Designing a minibinder against an ABC transporter

The target is an ABC transporter, possibly just one domain of it. The site is an exposed β-strand with neighboring loops and helices, and the binder is a 63-residue miniprotein. All structures and binding changes described here are computed, not measured.

Target sequence: MSSEPVDPVAANAIAPNAPPLLHLTGAGGPLPNGSTLLPLQLALQPGLTWITGGEGRGKSTLLALMAGTARVNGPEVGQLVWQVARPAFGPATTRSLETPTDPKLDALVAADWMAERSRAFTAWQADTAAQLVEAFALAEHMPKPFYMLSAGSRRKMGLVVSAASGAHVTLLDTPFAALDGRSSRVLCELLVAAANTQRAWVVADYVVPAALAQVALSAAVDLGD

Starting binder: MKEVERSREEEIFGLRLKVKVTKFEDGSYEVKIEISWEPGTDVSDEEFEEAFERMEEIAEELA

In silico complex, binder last:
Amino acid sequence: MSSEPVDPVAANAIAPNAPPLLHLTGAGGPLPNGSTLLPLQLALQPGLTWITGGEGRGKSTLLALMAGTARVNGPEVGQLVWQVARPAFGPATTRSLETPTDPKLDALVAADWMAERSRAFTAWQADTAAQLVEAFALAEHMPKPFYMLSAGSRRKMGLVVSAASGAHVTLLDTPFAALDGRSSRVLCELLVAAANTQRAWVVADYVVPAALAQVALSAAVDLGD
Amino acid sequence: MKEVERSREEEIFGLRLKVKVTKFEDGSYEVKIEISWEPGTDVSDEEFEEAFERMEEIAEELA
Repeated sequence: MSSEPVDPVAANAIAPNAPPLLHLTGAGGPLPNGSTLLPLQLALQPGLTWITGGEGRGKSTLLALMAGTARVNGPEVGQLVWQVARPAFGPATTRSLETPTDPKLDALVAADWMAERSRAFTAWQADTAAQLVEAFALAEHMPKPFYMLSAGSRRKMGLVVSAASGAHVTLLDTPFAALDGRSSRVLCELLVAAANTQRAWVVADYVVPAALAQVALSAAVDLGD
Repeated sequence: MKEVERSREEEIFGLRLKVKVTKFEDGSYEVKIEISWEPGTDVSDEEFEEAFERMEEIAEELA
């Protein structure tokens, strides 16, 4: 039996003194555009964390660092500490950062890409994926290669994978970009639910939508304009 | 209540990796992964990602 009946879903409540899922210290240094990501400390707790910042202030770089897919070569000693409680989900992918707009994906059929991504996540939530495919009206696009999809539809494919991944840390880079009003409302509903889970969700975007004003964020980080 | 604690340290590409796994009596476990480097360490994005994957492999072995 790989599943642990002890403390699975019933542990939705966040323990006040539980250690963070990710603790980031001294993460700062030069950015490709010539500006500087200032050193910061971030303790990522379950629920929804919001990172705001103007264009070029380091949002994508910070998410890539959290995902382990980019380096920061600053003049200071760098340290990244992950502390992840791993209940009965198994040892596999603890984080998700999807880049569905990557031109390397252009020739892949959307359904094949999603099937490949689902195999990368041992905690994949097939019911969630199916519900979001319907909510985002993606069914007609699933048999098409990505180059035939609009930028908005490609981003929605990425959101389905991120939400269904089951990853302990789910990182969303400007997820509201190119979404119409209906899709933006679906995403807001998803983020409201994320605020009350054992998973940590991180959104890096320009502003917190008004629809999320009543949501208790686990943290808010401002990278400045 | 913790039952077993295991840890491992490795160095790859000039990055110091520390991995600790703590198992509890109820079958749950916690993983702490720490990566650090000295100023001026020259590591490519691919090497950094490989180091991260290595830390996850170590955590799996210790769990």

The binder's third strand pairs with target residues G78 to R86 through backbone hydrogen bonds, while its first helix lies against target G68, A70, R71, L80, W82 and R95. Each design modifies the best so far, called the incumbent, and is compared with it.

The first design combines two helix substitutions, F52I and E60I. F52 packs against target G68, L80, W82 and R95, while E60 grazes P91. The pair is inferior by the score and yields no reliable model of the complex. Isoleucine may not fill the ring's space, though either change could be responsible.

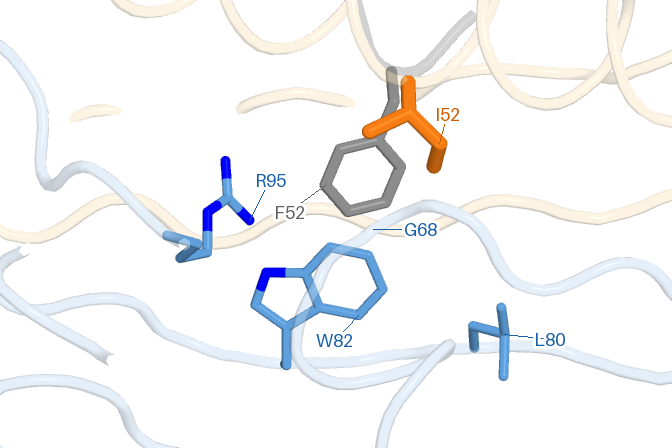
F52I near target G68, L80, W82 and R95, with the old side chain gray, the new one orange and target residues blue. Here and below, any dashes link polar atoms that lie close in one sampled model; only those that persist from model to model count as bonds in the text.

Next come I35T in the strand and D45E in the helix. I35 pairs with target L80 and rests on it; D45 brushes T69, A70 and R71. The calculation disfavors this design, and its placement is uncertain. Polar threonine may be a poor partner for leucine.

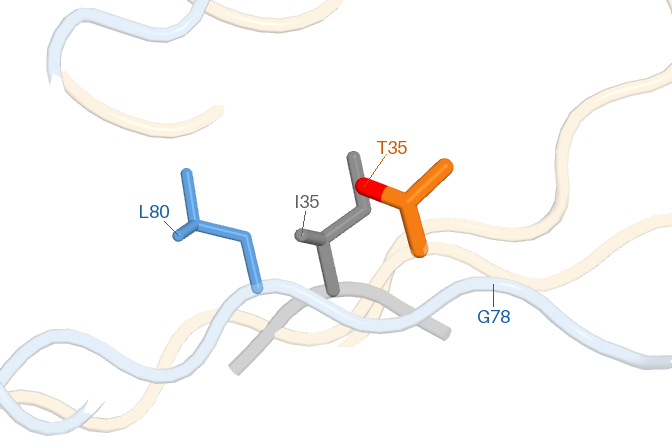
I35T with target G78 and L80.

I35F revisits the residue against target L80, together with F48A, which removes a helix ring lying on target G68, A70 and R71. Binding is predicted to diminish, again without a dependable pose. Crowding at 35 and a cavity at 48 are both plausible.

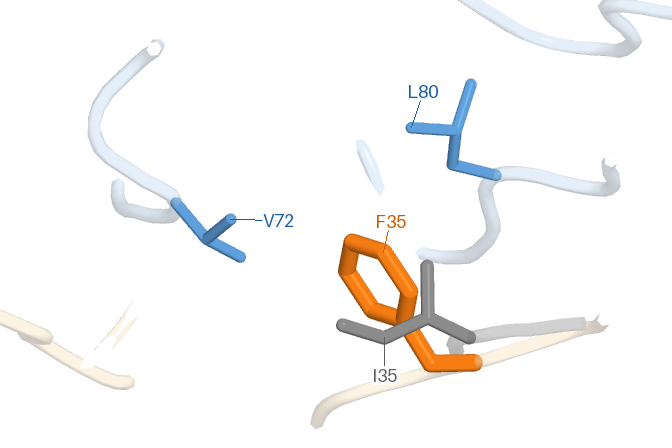
I35F beside target V72 and L80.

K32H changes a strand lysine resting on target V81, and D45N neutralizes the aspartate near target A70. This design is superior by the score and becomes the incumbent. H32 keeps V81 and hydrogen-bonds to target Q83, N45 packs on A70, and binder E49 reaches target T69. Either substitution could supply the gain.

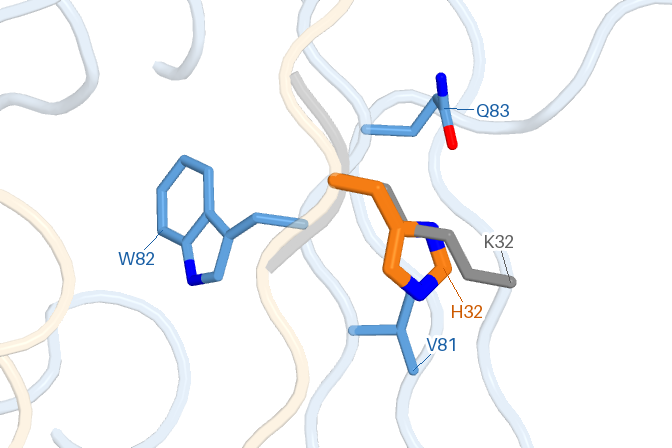
K32H with target V81, W82 and Q83.

H32D then replaces the histidine touching target V81 and Q83. The calculation disfavors it. Aspartate still bonds to Q83 but leaves V81, and binder P39 loses target E76 and V77. The Q83 bond alone seems insufficient, and aspartate generally suits strands poorly.

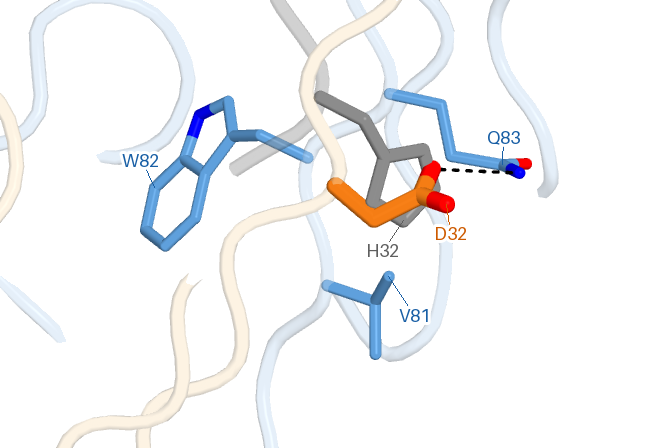
H32D with target V81, W82 and Q83.

I33S alters a strand residue that pairs with target W82 and packs on F89. It is predicted to boost binding greatly and is carried forward. Serine keeps the backbone bond and gives up F89, while binder G40, D42 and V43 gain contacts with target N73 and G74. A smaller side chain may let the binder settle closer.

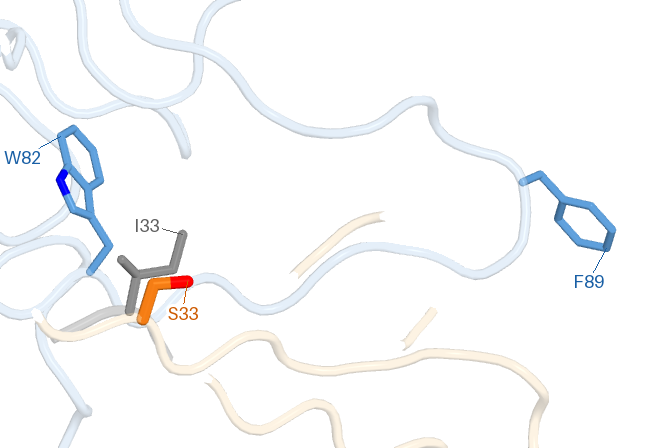
I33S near target W82 and F89.

E30L replaces a strand glutamate that hydrogen-bonds to target Q83 and lies against Q83 and A85. The calculation favors it, making it the incumbent. Leucine packs on A85, and binder Y29 and V31 reach target F89, although H32 leaves V81. Nonpolar packing apparently outweighs the lost hydrogen bond.

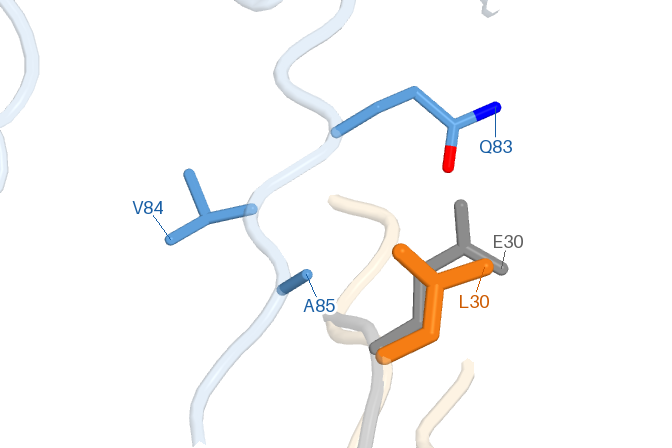
E30L with target Q83, V84 and A85.

The next design joins V43L, in a loop whose backbone bonds to target N73, with E56R, at a helix glutamate salt-bridged to target R95. It is far inferior by the score. L43 rests on target R71 instead, and R56 only skims F89 and G90. Reversing the charge near R95 is a likely cost, but the loop change may contribute.

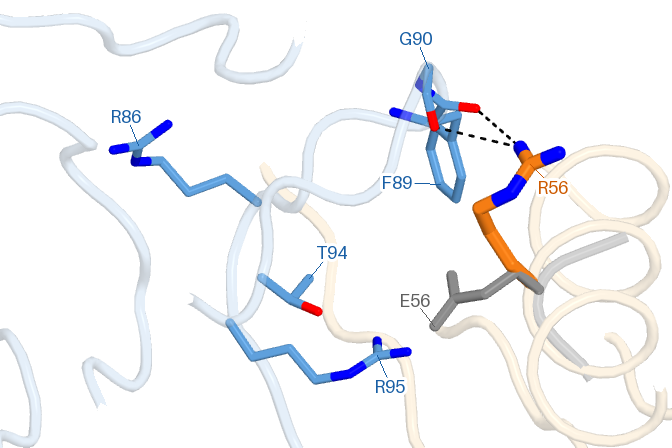
E56R among target R86, F89, G90 and R95.

F52Y and M55A both lie in the helix, where F52 contacts target G68, W82 and R95 and M55 grazes W82. Together they are predicted to boost binding, and both are kept. Y52 retains those contacts, adds target A67 and hydrogen-bonds to R95; A55 has no lasting contact. Binder W37 also bonds to target N73. The added hydroxyl probably helps, though it is not tested alone.

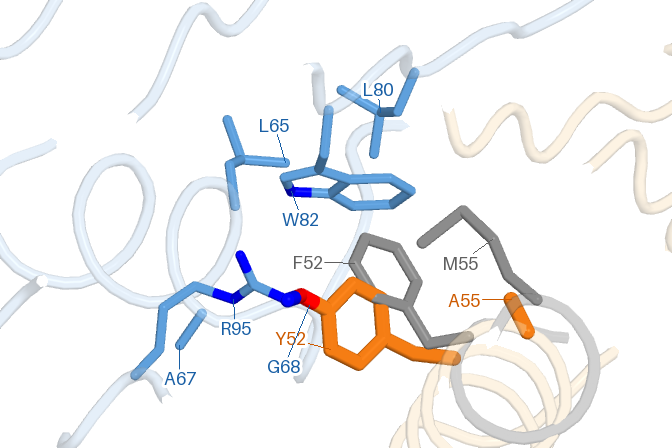
F52Y and M55A near target A67, G68, W82 and R95.

E49D shortens the helix glutamate lying on target T69. The calculation strongly disfavors it. D49 keeps T69 and gains a salt bridge with target R95, but binder W37 loses target N73 and L80, and F48 loses W82. Aspartate, a poor helix former, may shift the binder at the expense of aromatic packing.

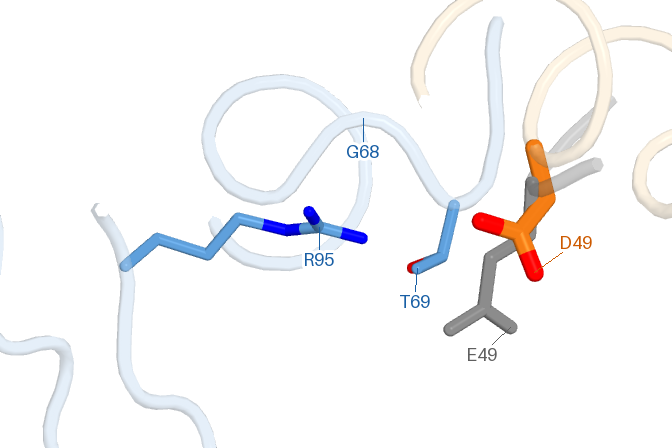
E49D with target G68, T69 and R95.

S33R and E34L change adjacent strand residues: S33 pairs with target W82, while E34 bonds to Q79 and packs on Q79 and V81. Predicted binding diminishes sharply. R33 packs on W82 and bonds to target P91 and T93, but approaches the positive R95; L34 retains only V81. Bulk, repulsion and the lost Q79 bond may all matter.

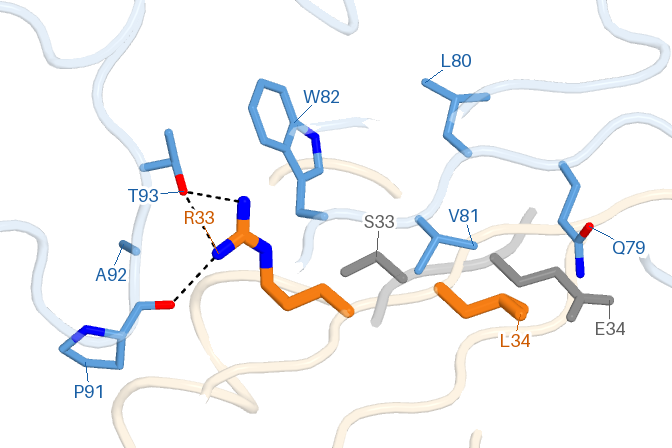
S33R and E34L near target Q79, V81, W82, P91 and T93.

V31K replaces a strand valine that pairs with target V84 and packs on R86. By the score, the design is much inferior. The backbone bond survives, but the R86 packing goes, and binder W37 loses target N73 and L80. Lysine is probably unwelcome beside an arginine.

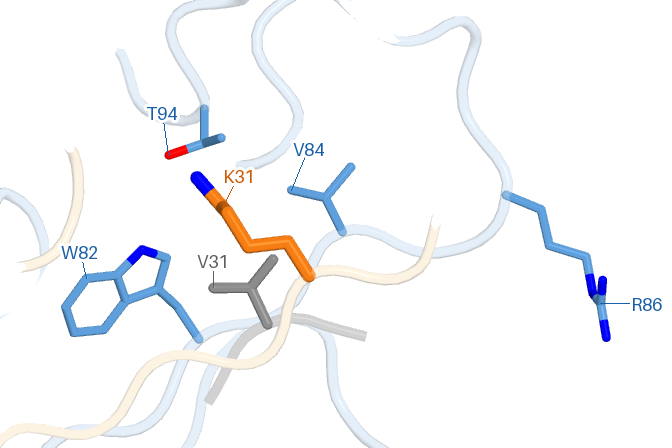
V31K with target W82, V84 and R86.

V43Y enlarges the loop valine, now resting on target R71. It is heavily disfavored by the calculation. Y43 keeps that contact and adds a backbone bond to R71, yet binder W37 loses target R71, N73 and L80. The larger ring may displace the tryptophan.

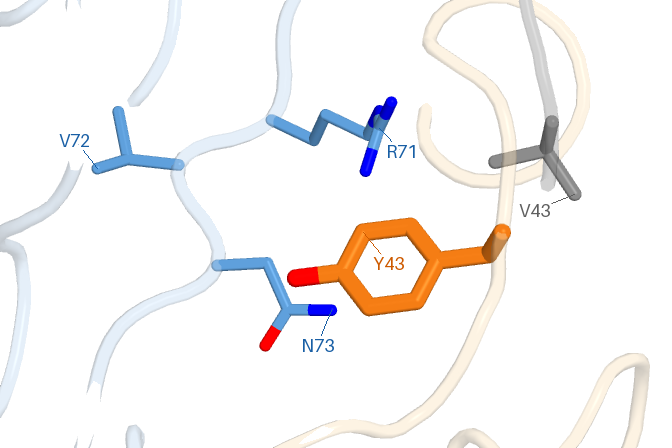
V43Y beside target R71, V72 and N73.

Y52K replaces the helix tyrosine that contacts target A67, G68 and W82 and bonds to R95. A large loss of binding is predicted, with no trustworthy pose. Lysine removes the ring and would bring positive charge toward R95. Alongside the F52I design, this suggests a preference for an aromatic residue.

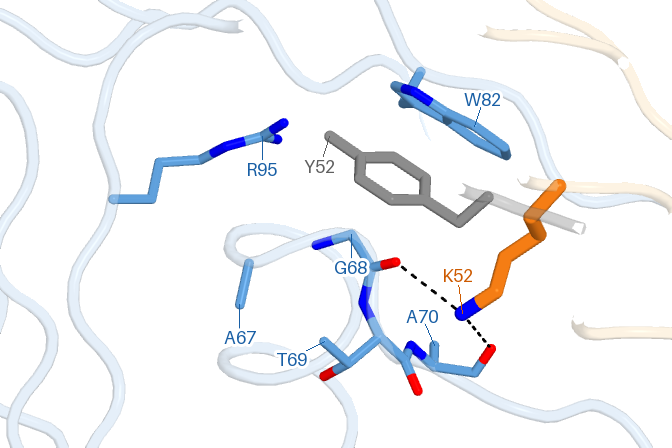
Y52K near target A67, G68, W82 and R95.

L30M and W37Y follow, both in the strand. L30 lies on target Q83 and A85; W37 packs against R71, G78, Q79 and L80, pairs with G78 and bonds to N73. The result is far inferior by the score. M30 preserves leucine's contacts, whereas Y37 keeps only G78, making the lost tryptophan the likelier cause.

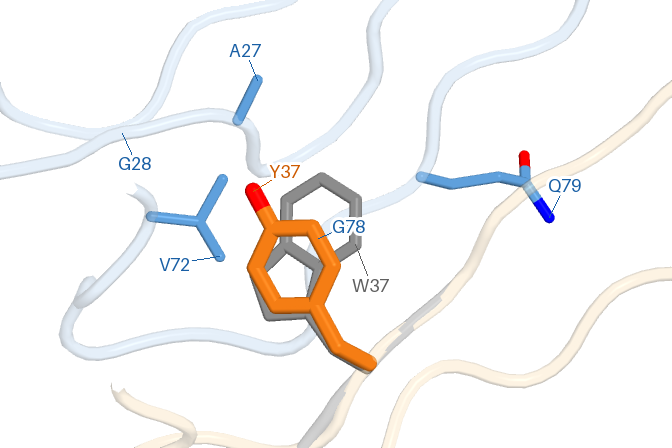
W37Y near target V72, G78 and Q79, with the old binder laid onto the new pose.

W37D changes the same tryptophan, accompanied by P39V at the strand's end, where proline touches target P75, E76 and V77. The calculation strongly disfavors the pair and cannot place the binder reliably. Aspartate presumably cannot replace the ring's broad surface, and losing the rigid proline may add to the cost.

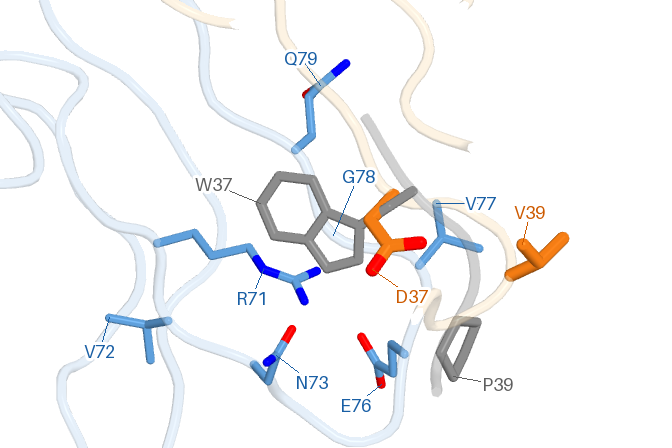
W37D and P39V near target R71, N73, E76, V77 and G78, with the variant laid onto the earlier design's pose.

E49A trims the helix glutamate on target T69. Predicted binding is essentially unchanged, so the incumbent stays. Alanine still touches T69. The charge therefore seems dispensable, and E49D's penalty probably reflects aspartate itself.

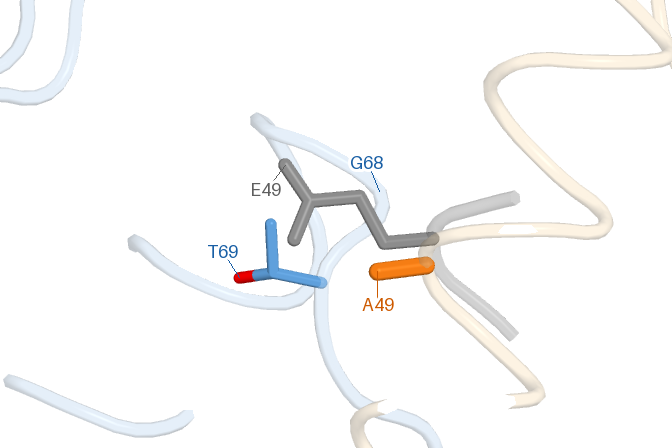
E49A with target G68 and T69.

The best design overall carries E30L, K32H, I33S, D45N, F52Y and M55A. It is far superior to the start by the score, and its interface is modelled with confidence.

Final binder: MKEVERSREEEIFGLRLKVKVTKFEDGSYLVHSEISWEPGTDVSNEEFEEAYERAEEIAEELA

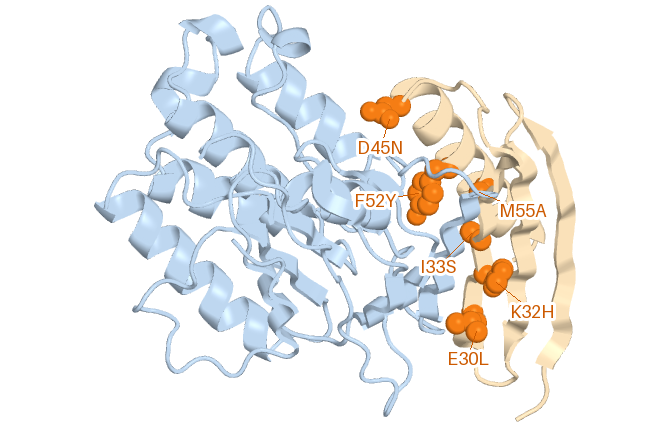
The final complex, with the target pale blue, the binder pale orange and side chains differing from the start as orange spheres.

The predictions favor a binder whose positions 29, 31, 33, 35 and 37 pair with the target's strand from R86 to G78. Along the binder's strand, they favor leucine at 30, valine at 31, histidine at 32, a small serine at 33 and tryptophan at 37, the last spanning target R71, N73 and L80. E34, I35 and P39 are worth keeping, although each changes only alongside another substitution. In the helix, the favored arrangement has F48 and Y52 against target G68 and W82, and E56 salt-bridged to target R86 and R95; position 49 accepts glutamate or alanine. The calculations argue against aspartate at 32 or 49, a bulky residue at 43, loss of the aromatic rings, and positive charge near the target's R86 and R95.